A minibinder at the surface of a cyanobacterial L,D-transpeptidase

The target is a protein from Cyanophyceae that contains an L,D-transpeptidase catalytic domain. Its designed partner is a minibinder of 78 residues, a long loop followed by two helices.

Target sequence: MRLFAHCIAPLAIAGIFGGATPGLAQMPTGIAPPAGSPTTDSASAGQTVANGHIVLNLQQRRVYLYSGDMLLSSYPVAVGAAETPTPRGQFAVSQMIVNPVWQSPWTGEVHTPGPNSALGLRWIEFATSEAGAFGFHGTPTLDSIGQAASNGCVRMRNEDVVALFSKVNVGTPVTIQ

Starting binder: DEDFPPELYGDEDDDPYYFQGALPEEQYEKHKDEFDEMKKKYKKVYKNKGKFSKEERKELRRLRRENFRMTQRILKEQ

In silico complex, binder last:
């Protein structure tokens, strides 16, 4: 589904307002559906959020979950080290896995799921290249949270990635900035 | 990521990003033989712990890509 470029185009309407207040209710305000929505009750239906999108701020080492314009939650994260940076740009959640099995790309060893696995309890993928995939995931290495310490993926405390996972879907936009 | 061997970062590896081989457990179990074969390939090269030759680093990079493609194919079979 093509989503977000369409939401931005409307600024061309600004010139139509005319500025005059000759009894015209400001049509554009009464007609255009507002950004955001009935956010107060959005968490009730199955835990995912309406108009959800993820923003990762690399400098702050924090990930933010929004519903429209409303910030719902944020979490501290580890991001890619300088030598292996987390890619910036516009992405979308492409895959979500509960209790992922992890195979080390270095040794070929396979690690069963668990809070002490390198991926922890959840995998939320947002980018793939010929060299690999990037995602938000859990970690046993809690002292890395808040640091630029990973090989490019975004590490989260297991409880935080479980919470994020419950609120998003495949297709949820992900902005890495 | 969590598994470290920085000795494998070396020369002109233009693929600095690394796959986190994430799979549902059911898909892993269904394809276990393929993962076992991949492990054997790694062990043939990786057992020379310590310094890796340029040829060994090249082979490990090739195995990483092969492993990633295998995993992506398996995930698409869901």
């Amino acid at each position: 589904m093509r989503l977000f470029a369409h939401c931005i185009a409307p600024l061309a309407i600004a010139g139509i307002f005319g500025g005059a207040t000759p009894g015209l209710a400001q049509m554009p305000t009464g007609i255009a559906p507002p950004a955001g929505s009935p956010t107060t009750d959005s968490a009730s239906a199955g835990q995912t959020v309406a108009n959800g999108h993820i923003v990762l701020n690399l400098q702050q080492r924090r990930v933010y979950l929004y519903s429209g314009d409303m910030l719902l939650s944020s979490y501290p994260v580890a991001v890619g080290a300088a030598e292996t940076p987390t890619p910036r740009g516009q992405f979308a959640v492409s895959q979500m896995i509960v209790n992922p099995v992890w195979q080390s790309p270095w040794t070929g060893e396979v690690h069963t799921p668990g809070p002490n696995s390198a991926l922890g309890l959840r995998w939320i993928e947002f980018a793939t290249s010929e060299a690999g995939a990037f995602g938000f995931h859990g970690t046993p290495t809690l002292d890395s949270i808040g640091q630029a310490a990973s090989n490019g993926c975004v590490r989260m405390r297991n409880e935080d990635v479980v919470a994020l996972f419950s609120k998003v879907n495949v297709g949820t936009p992900v902005t890495i900035q | 990521d969590e598994d470290f061997p920085p000795e494998l970062y070396g020369d002109e590896d233009d693929d600095p990003y690394y796959f986190q081989g994430a799979l549902p457990e059911e898909q892993y179990e269904k394809h276990k033989d393929e993962f076992d074969e991949m492990k054997k390939k790694y062990k043939k090269v990786y057992k020379n712990k310590g310094k890796f030759s340029k040829e060994e680093r090249k082979e490990l990079r090739r195995l990483r890509r092969e492993n990633f493609r295998m995993t992506q194919r398996i995930l698409k079979e869901q």

The site spans strands and loops. Target residues Val101 to Val110 offer backbone hydrogen bonds and a loop bearing Pro105 and Trp106. Trp102, Leu119 and Trp123 supply nonpolar surface, while Gln95, Glu125, His137 and Arg155 supply polar groups.

All structures and outcomes here come from computer predictions assessed at the interface, and none has been measured. Each mutant is made from, and compared with, the working design, meaning the best binder so far. Substituted residues always belong to the binder, and the partners they touch to the target.

The first mutant changes Tyr42 to Phe. This tyrosine, in the first helix, lies against target Pro105 through Gly108 and hydrogen-bonds to the Pro105 backbone. Predicted binding is unchanged. Phenylalanine gives up the bond and the Trp106 contact but keeps the other packing, so the hydroxyl appears dispensable.

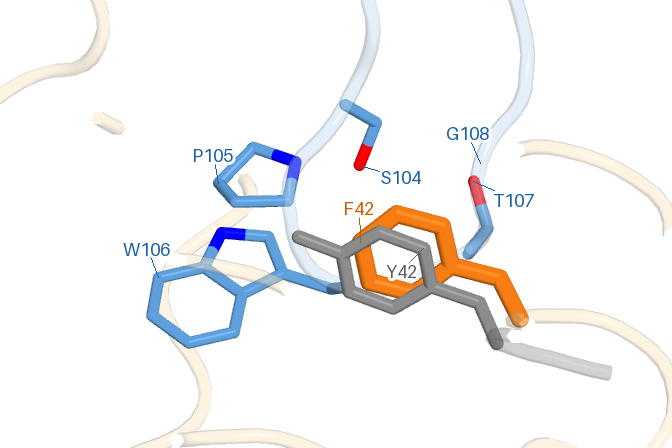
Tyr42 to Phe beside target Ser104 through Gly108, with the old side chain gray, the new one orange and target residues blue. Each close-up shows one of several predicted models, with close polar atoms joined by dashes; only those that persist from model to model count as bonds in the text.

The next combines Tyr28 to Ser, Lys39 to Val and Phe68 to Tyr, all in helices. Tyr28 covers target Val101 and Val110, Lys39 grazes Gln103, Gly108 and Glu109, and Phe68 meets Thr128, Gly132 and Ala133. The predicted loss is large. The binder cannot be placed reliably, leaving no new contacts to interpret, though stripping an aromatic ring from two valines is a plausible cause.

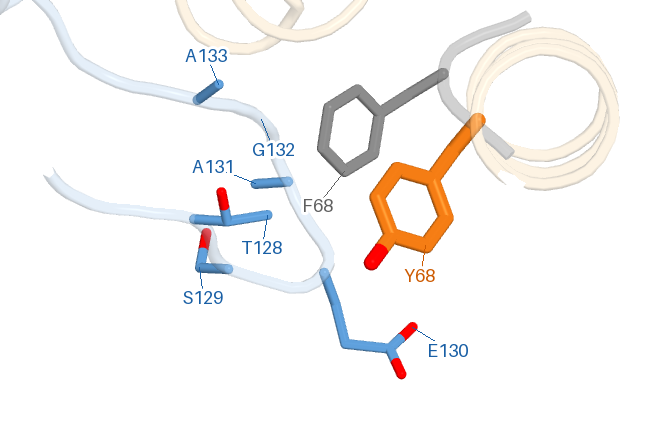
Phe68 to Tyr, overlaid on the earlier pose, beside target Thr128 through Ala133.

Asp15 to Glu lengthens a loop residue that only brushes target Ala131. The mutant ranks about level with the working design. The pose shifts and the glutamate finds no lasting partner, suggesting that this position contributes little.

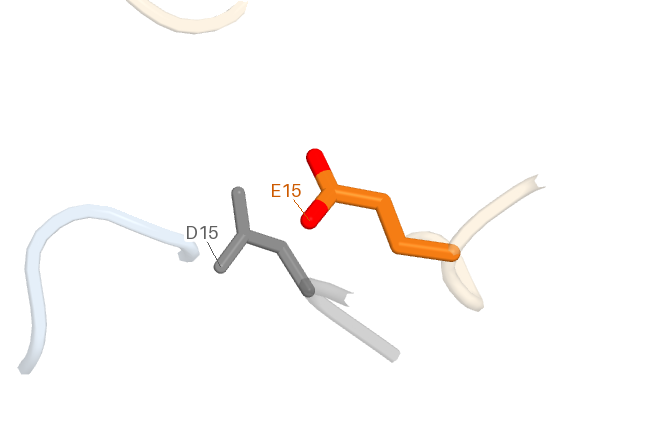
Asp15 to Glu, with no target residue near enough to draw.

Glu2 to Arg, Leu8 to Met and Gly21 to Ala all alter the loop. Glu2 touches target Ala118, hydrogen-bonds to Thr139 and pairs with Arg155; Leu8 has no steady partner; Gly21 bonds backbone to backbone with Gln103. Predicted affinity holds steady. Arg2 bonds to Asn151, Met8 stays free and Ala21 keeps the backbone bond. Binder Asp3 takes up a salt bridge with Arg155, perhaps compensating for the charge reversal.

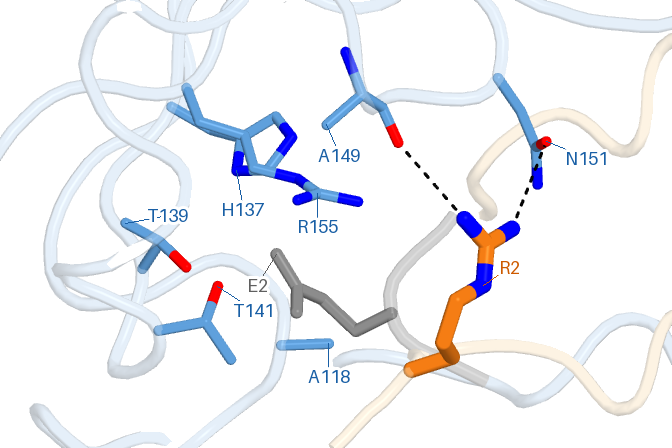
Glu2 to Arg among target Ala118, Thr139, Asn151 and Arg155.

Another loop mutant carries Asp1 to Glu, Tyr17 to Lys and Gln20 to Arg. Asp1 has polar links to target His137, Asn151 and Arg155, Tyr17 rests on Thr84, Pro85 and Phe134, and Gln20 bonds to Trp102 beside Trp123 and Cys153. There is no clear predicted gain or loss. Glu1 and Lys17 scarcely reach the target, while Arg20 lies along Leu119 and Trp123. Either the lost contacts are worth little or the new packing offsets them.

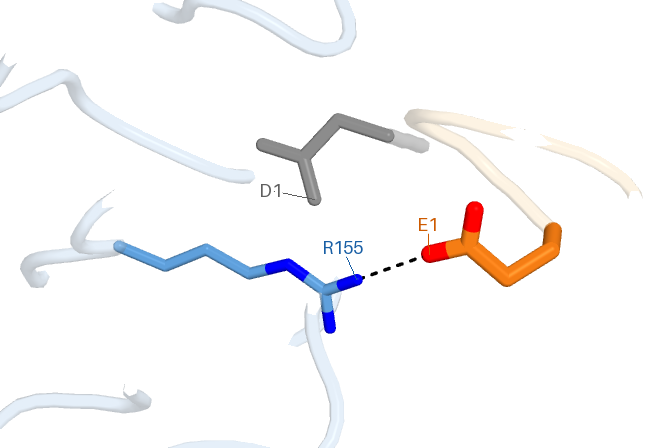
Asp1 to Glu near target Arg155, with the old binder overlaid on the new pose.

Asp1 to Phe replaces the same polar residue, together with Arg64 to Ala and Arg69 to Trp in the second helix. Arg64 leans on target Pro105 and Trp106, and Arg69 has no regular contact. The modelled interface is about as good as before. Phe1 finds Trp102, Ala118, Leu119 and His137, Ala64 retains Pro105, and Trp69 skims Glu130. Nonpolar burial at the terminus may balance what is given up.

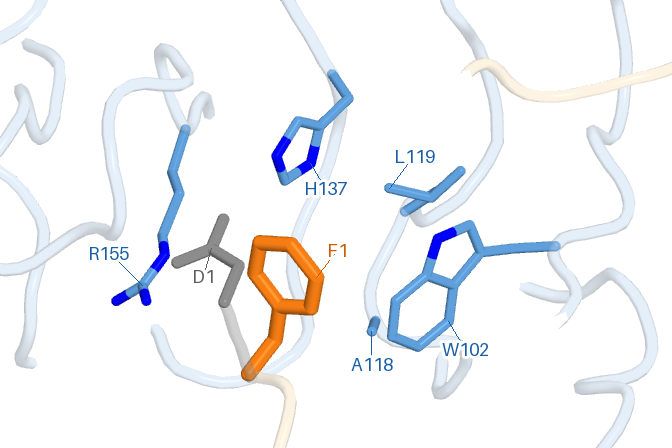
Asp1 to Phe among target Trp102, Ala118, Leu119, His137 and Arg155.

Tyr17 to Phe, Gln20 to Leu and Asn67 to Tyr replace residues that hydrogen-bond to the target's Pro85 backbone, Trp102 and Gln103, respectively. Predicted binding is reduced. In a shifted pose, Phe17 touches Phe134 and Asn151, Leu20 touches Trp102 and Pro105, and Tyr67 bonds to the Gln103 backbone. Lost polar bonds or added bulk could be responsible, but the substitutions cannot be separated.

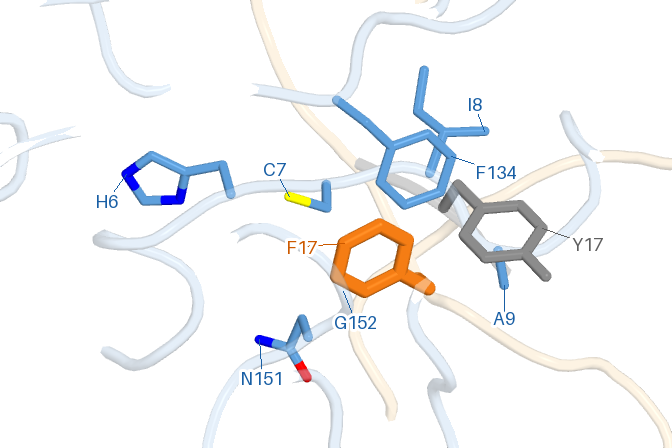
Tyr17 to Phe with target Phe134, Asn151, Gly152 and His6 through Ala9.

Phe68 to Tyr now appears alone, adding a hydroxyl to the ring facing target Thr128, Gly132 and Ala133. The ranking hardly moves. Tyrosine keeps the latter two contacts. Its tolerance here points to Ser28 or Val39 as the likelier source of the earlier large loss.

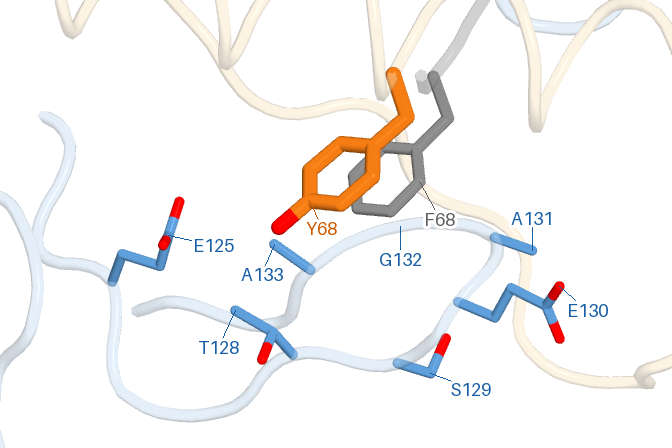
Phe68 to Tyr beside target Glu125 and Thr128 through Ala133.

Leu23 to Trp enlarges a loop residue whose backbone pairs with that of target Val101. Predicted affinity stays about the same. The bond survives a shift in pose and the indole gains no packing, as befits a position that seems to act through its main chain.

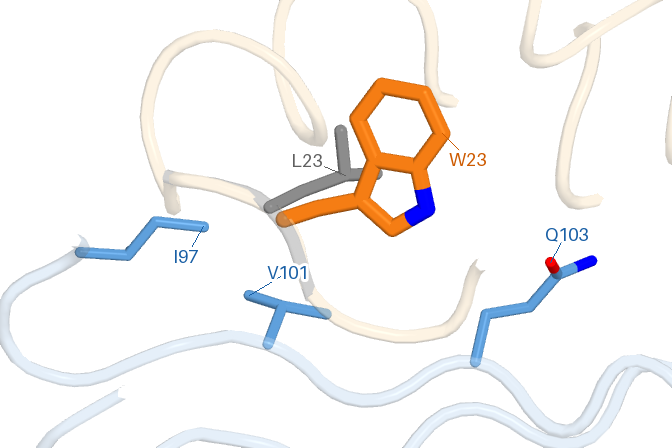
Leu23 to Trp near target Ile97, Val101 and Gln103.

Lys39 to Met removes a charge from the first helix at the fringe of target Gln103, Gly108 and Glu109. This leaves predicted binding unchanged. Methionine settles against Gly108 and Glu109, but these offer little nonpolar surface, which may limit the benefit.

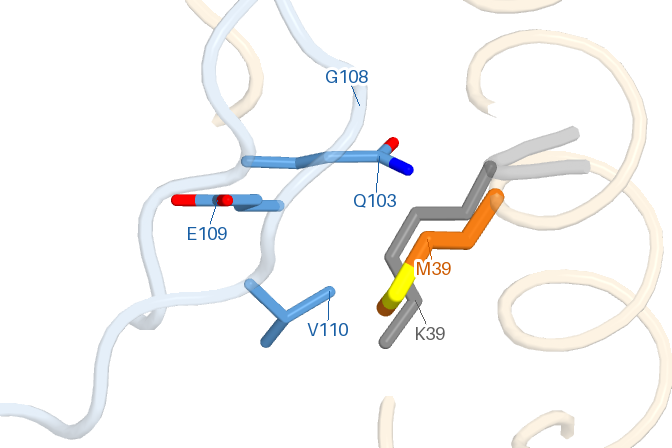
Lys39 to Met beside target Gln103, Gly108, Glu109 and Val110.

Glu2 to Asn, Ala22 to Phe and Tyr28 to Leu come together. Glu2 pairs with target Arg155, Ala22 sits on Trp123, and Tyr28 spans Val101 and Val110. The modelled interface deteriorates sharply. The pose moves, Asn2 disengages, Phe22 reaches Leu119 and Trp123, and Leu28 holds only Val110. Since Glu2 has been replaced without net cost, crowding at position 22 or loss of the Tyr28 ring is the likelier cause.

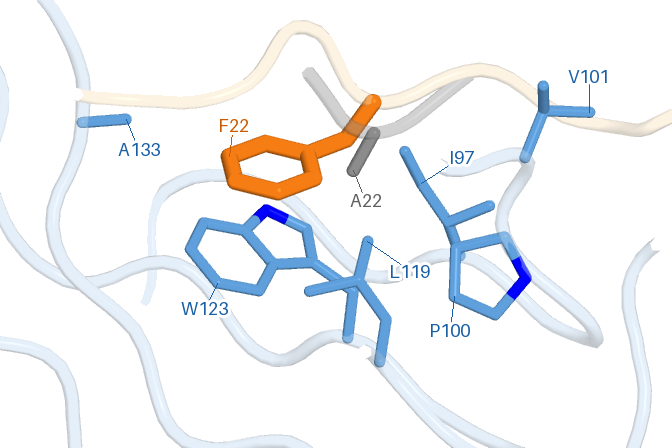
Ala22 to Phe among target Ile97, Val101, Leu119 and Trp123.

Leu75 to Lys puts a charge near the end of the second helix, where leucine touches target Gln95. Predicted affinity rises, and this mutant becomes the working design. Lysine keeps the packing, hydrogen-bonds to Gln95 and forms a salt bridge with Glu125. Its amino group probably satisfies a polar patch that leucine can only cover. Elsewhere, binder Phe19 gains contact with target Trp102 and Leu119.

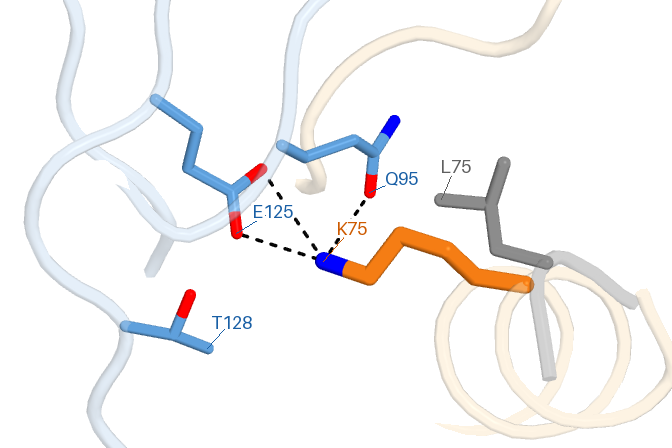
Leu75 to Lys with target Gln95, Glu125 and Thr128.

With Lys75 in place, Asn67 to Gln extends a helix residue that now only grazes target Gln103 and Ser104. The mutant ranks about the same. Gln67 bonds to the Gln103 backbone, but the pose shifts and binder Gln20 and Tyr42 lose their bonds to the target backbone, apparently an even trade.

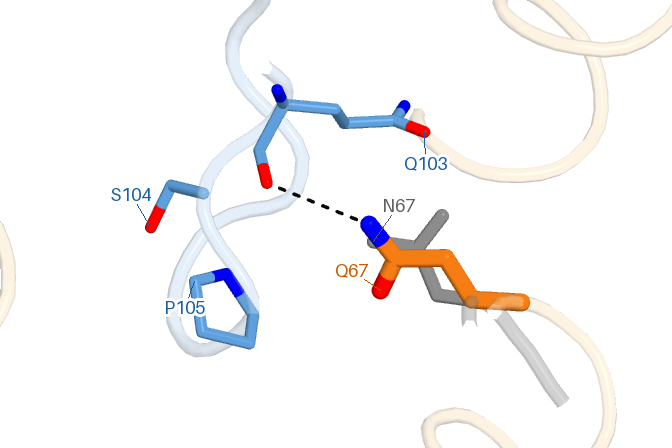
Asn67 to Gln beside target Gln103, Ser104 and Pro105.

Phe19 to Asp is joined by Ala22 to Leu and Phe35 to Lys. Phe19 nestles among target Trp102, Pro105, Leu119 and Trp123, its backbone bonded to Ala133. Ala22 touches Trp123, and Phe35 lies on Gln103. Predicted affinity falls steeply. In an altered pose, Asp19 has no stable contact, Leu22 meets Trp102 and Trp123, and Lys35 bonds to Gln103. A carboxylate is a poor match for that hydrophobic cluster and is the leading suspect, although position 22 is again enlarged.

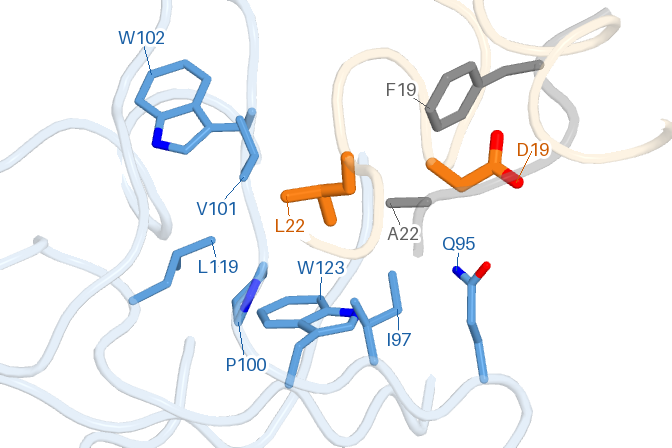
Ala22 to Leu and Phe19 to Asp near target Trp102, Leu119 and Trp123.

Another mutant combines Phe4 to Pro, Gln20 to Pro and Tyr42 to Phe. In the loop, Phe4 touches target Trp106 and Asn151 and Gln20 bonds to the Gln103 backbone, while Tyr42 still lies along Pro105 through Gly108. The modelled interface improves, and all three are kept. Pro4 rests on Trp106, Pro20 on Pro105, and Phe42 preserves the tyrosine's packing. Binder Asp1 gains bonds to target His137 and Asn151. Because Phe42 alone is neutral in the starting binder, the prolines may be helping by stiffening the loop, though neither is tested separately.

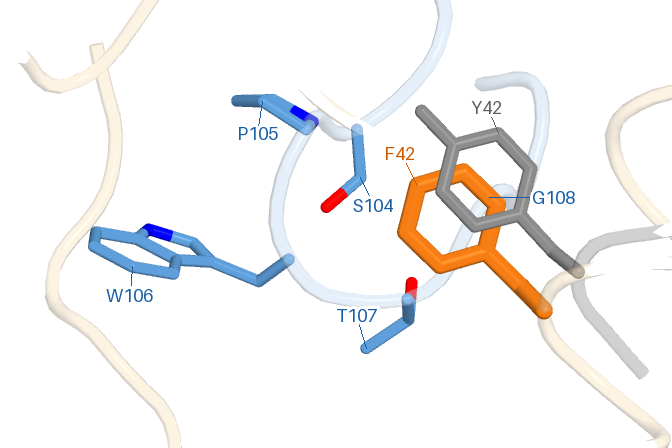
Tyr42 to Phe against target Ser104 through Gly108.

The best design thus carries Pro4, Pro20, Phe42 and Lys75. It ranks far higher than the starting binder, and its interface is predicted with confidence.

Final binder: DEDPPPELYGDEDDDPYYFPGALPEEQYEKHKDEFDEMKKKFKKVYKNKGKFSKEERKELRRLRRENFRMTQRIKKEQ

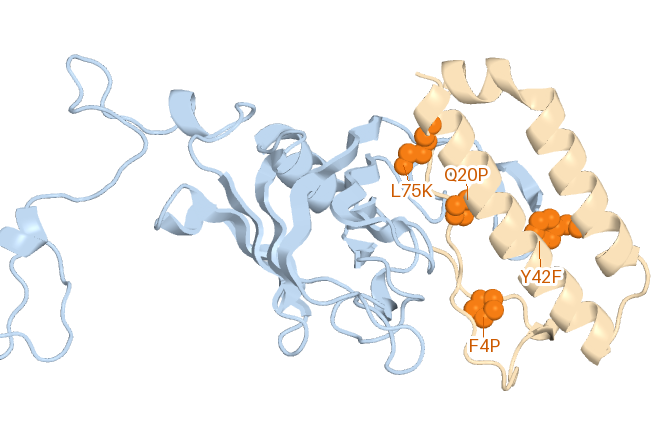
The final complex, with the target pale blue, the binder pale orange and the substituted side chains as orange spheres.

The predictions favor a binder that covers this target's nonpolar patches and answers its polar edge. The clearest preference, isolated by a single substitution, is lysine at binder position 75, facing target Gln95 and Glu125. Combined substitutions suggest keeping an aromatic ring at 19 for Trp102, Leu119 and Trp123, another at 28 for Val101 and Val110, and a small side chain at 22. Around target Pro105 and Trp106, the favored combination is prolines at binder positions 4 and 20 with an aromatic ring at 42, while position 23 seems to need mainly its backbone. Positions 1, 2 and 15 appear more forgiving. The changes to avoid, each seen only alongside others in large predicted losses, are a negative charge at 19, bulk at 22 and a smaller, nonaromatic residue at 28.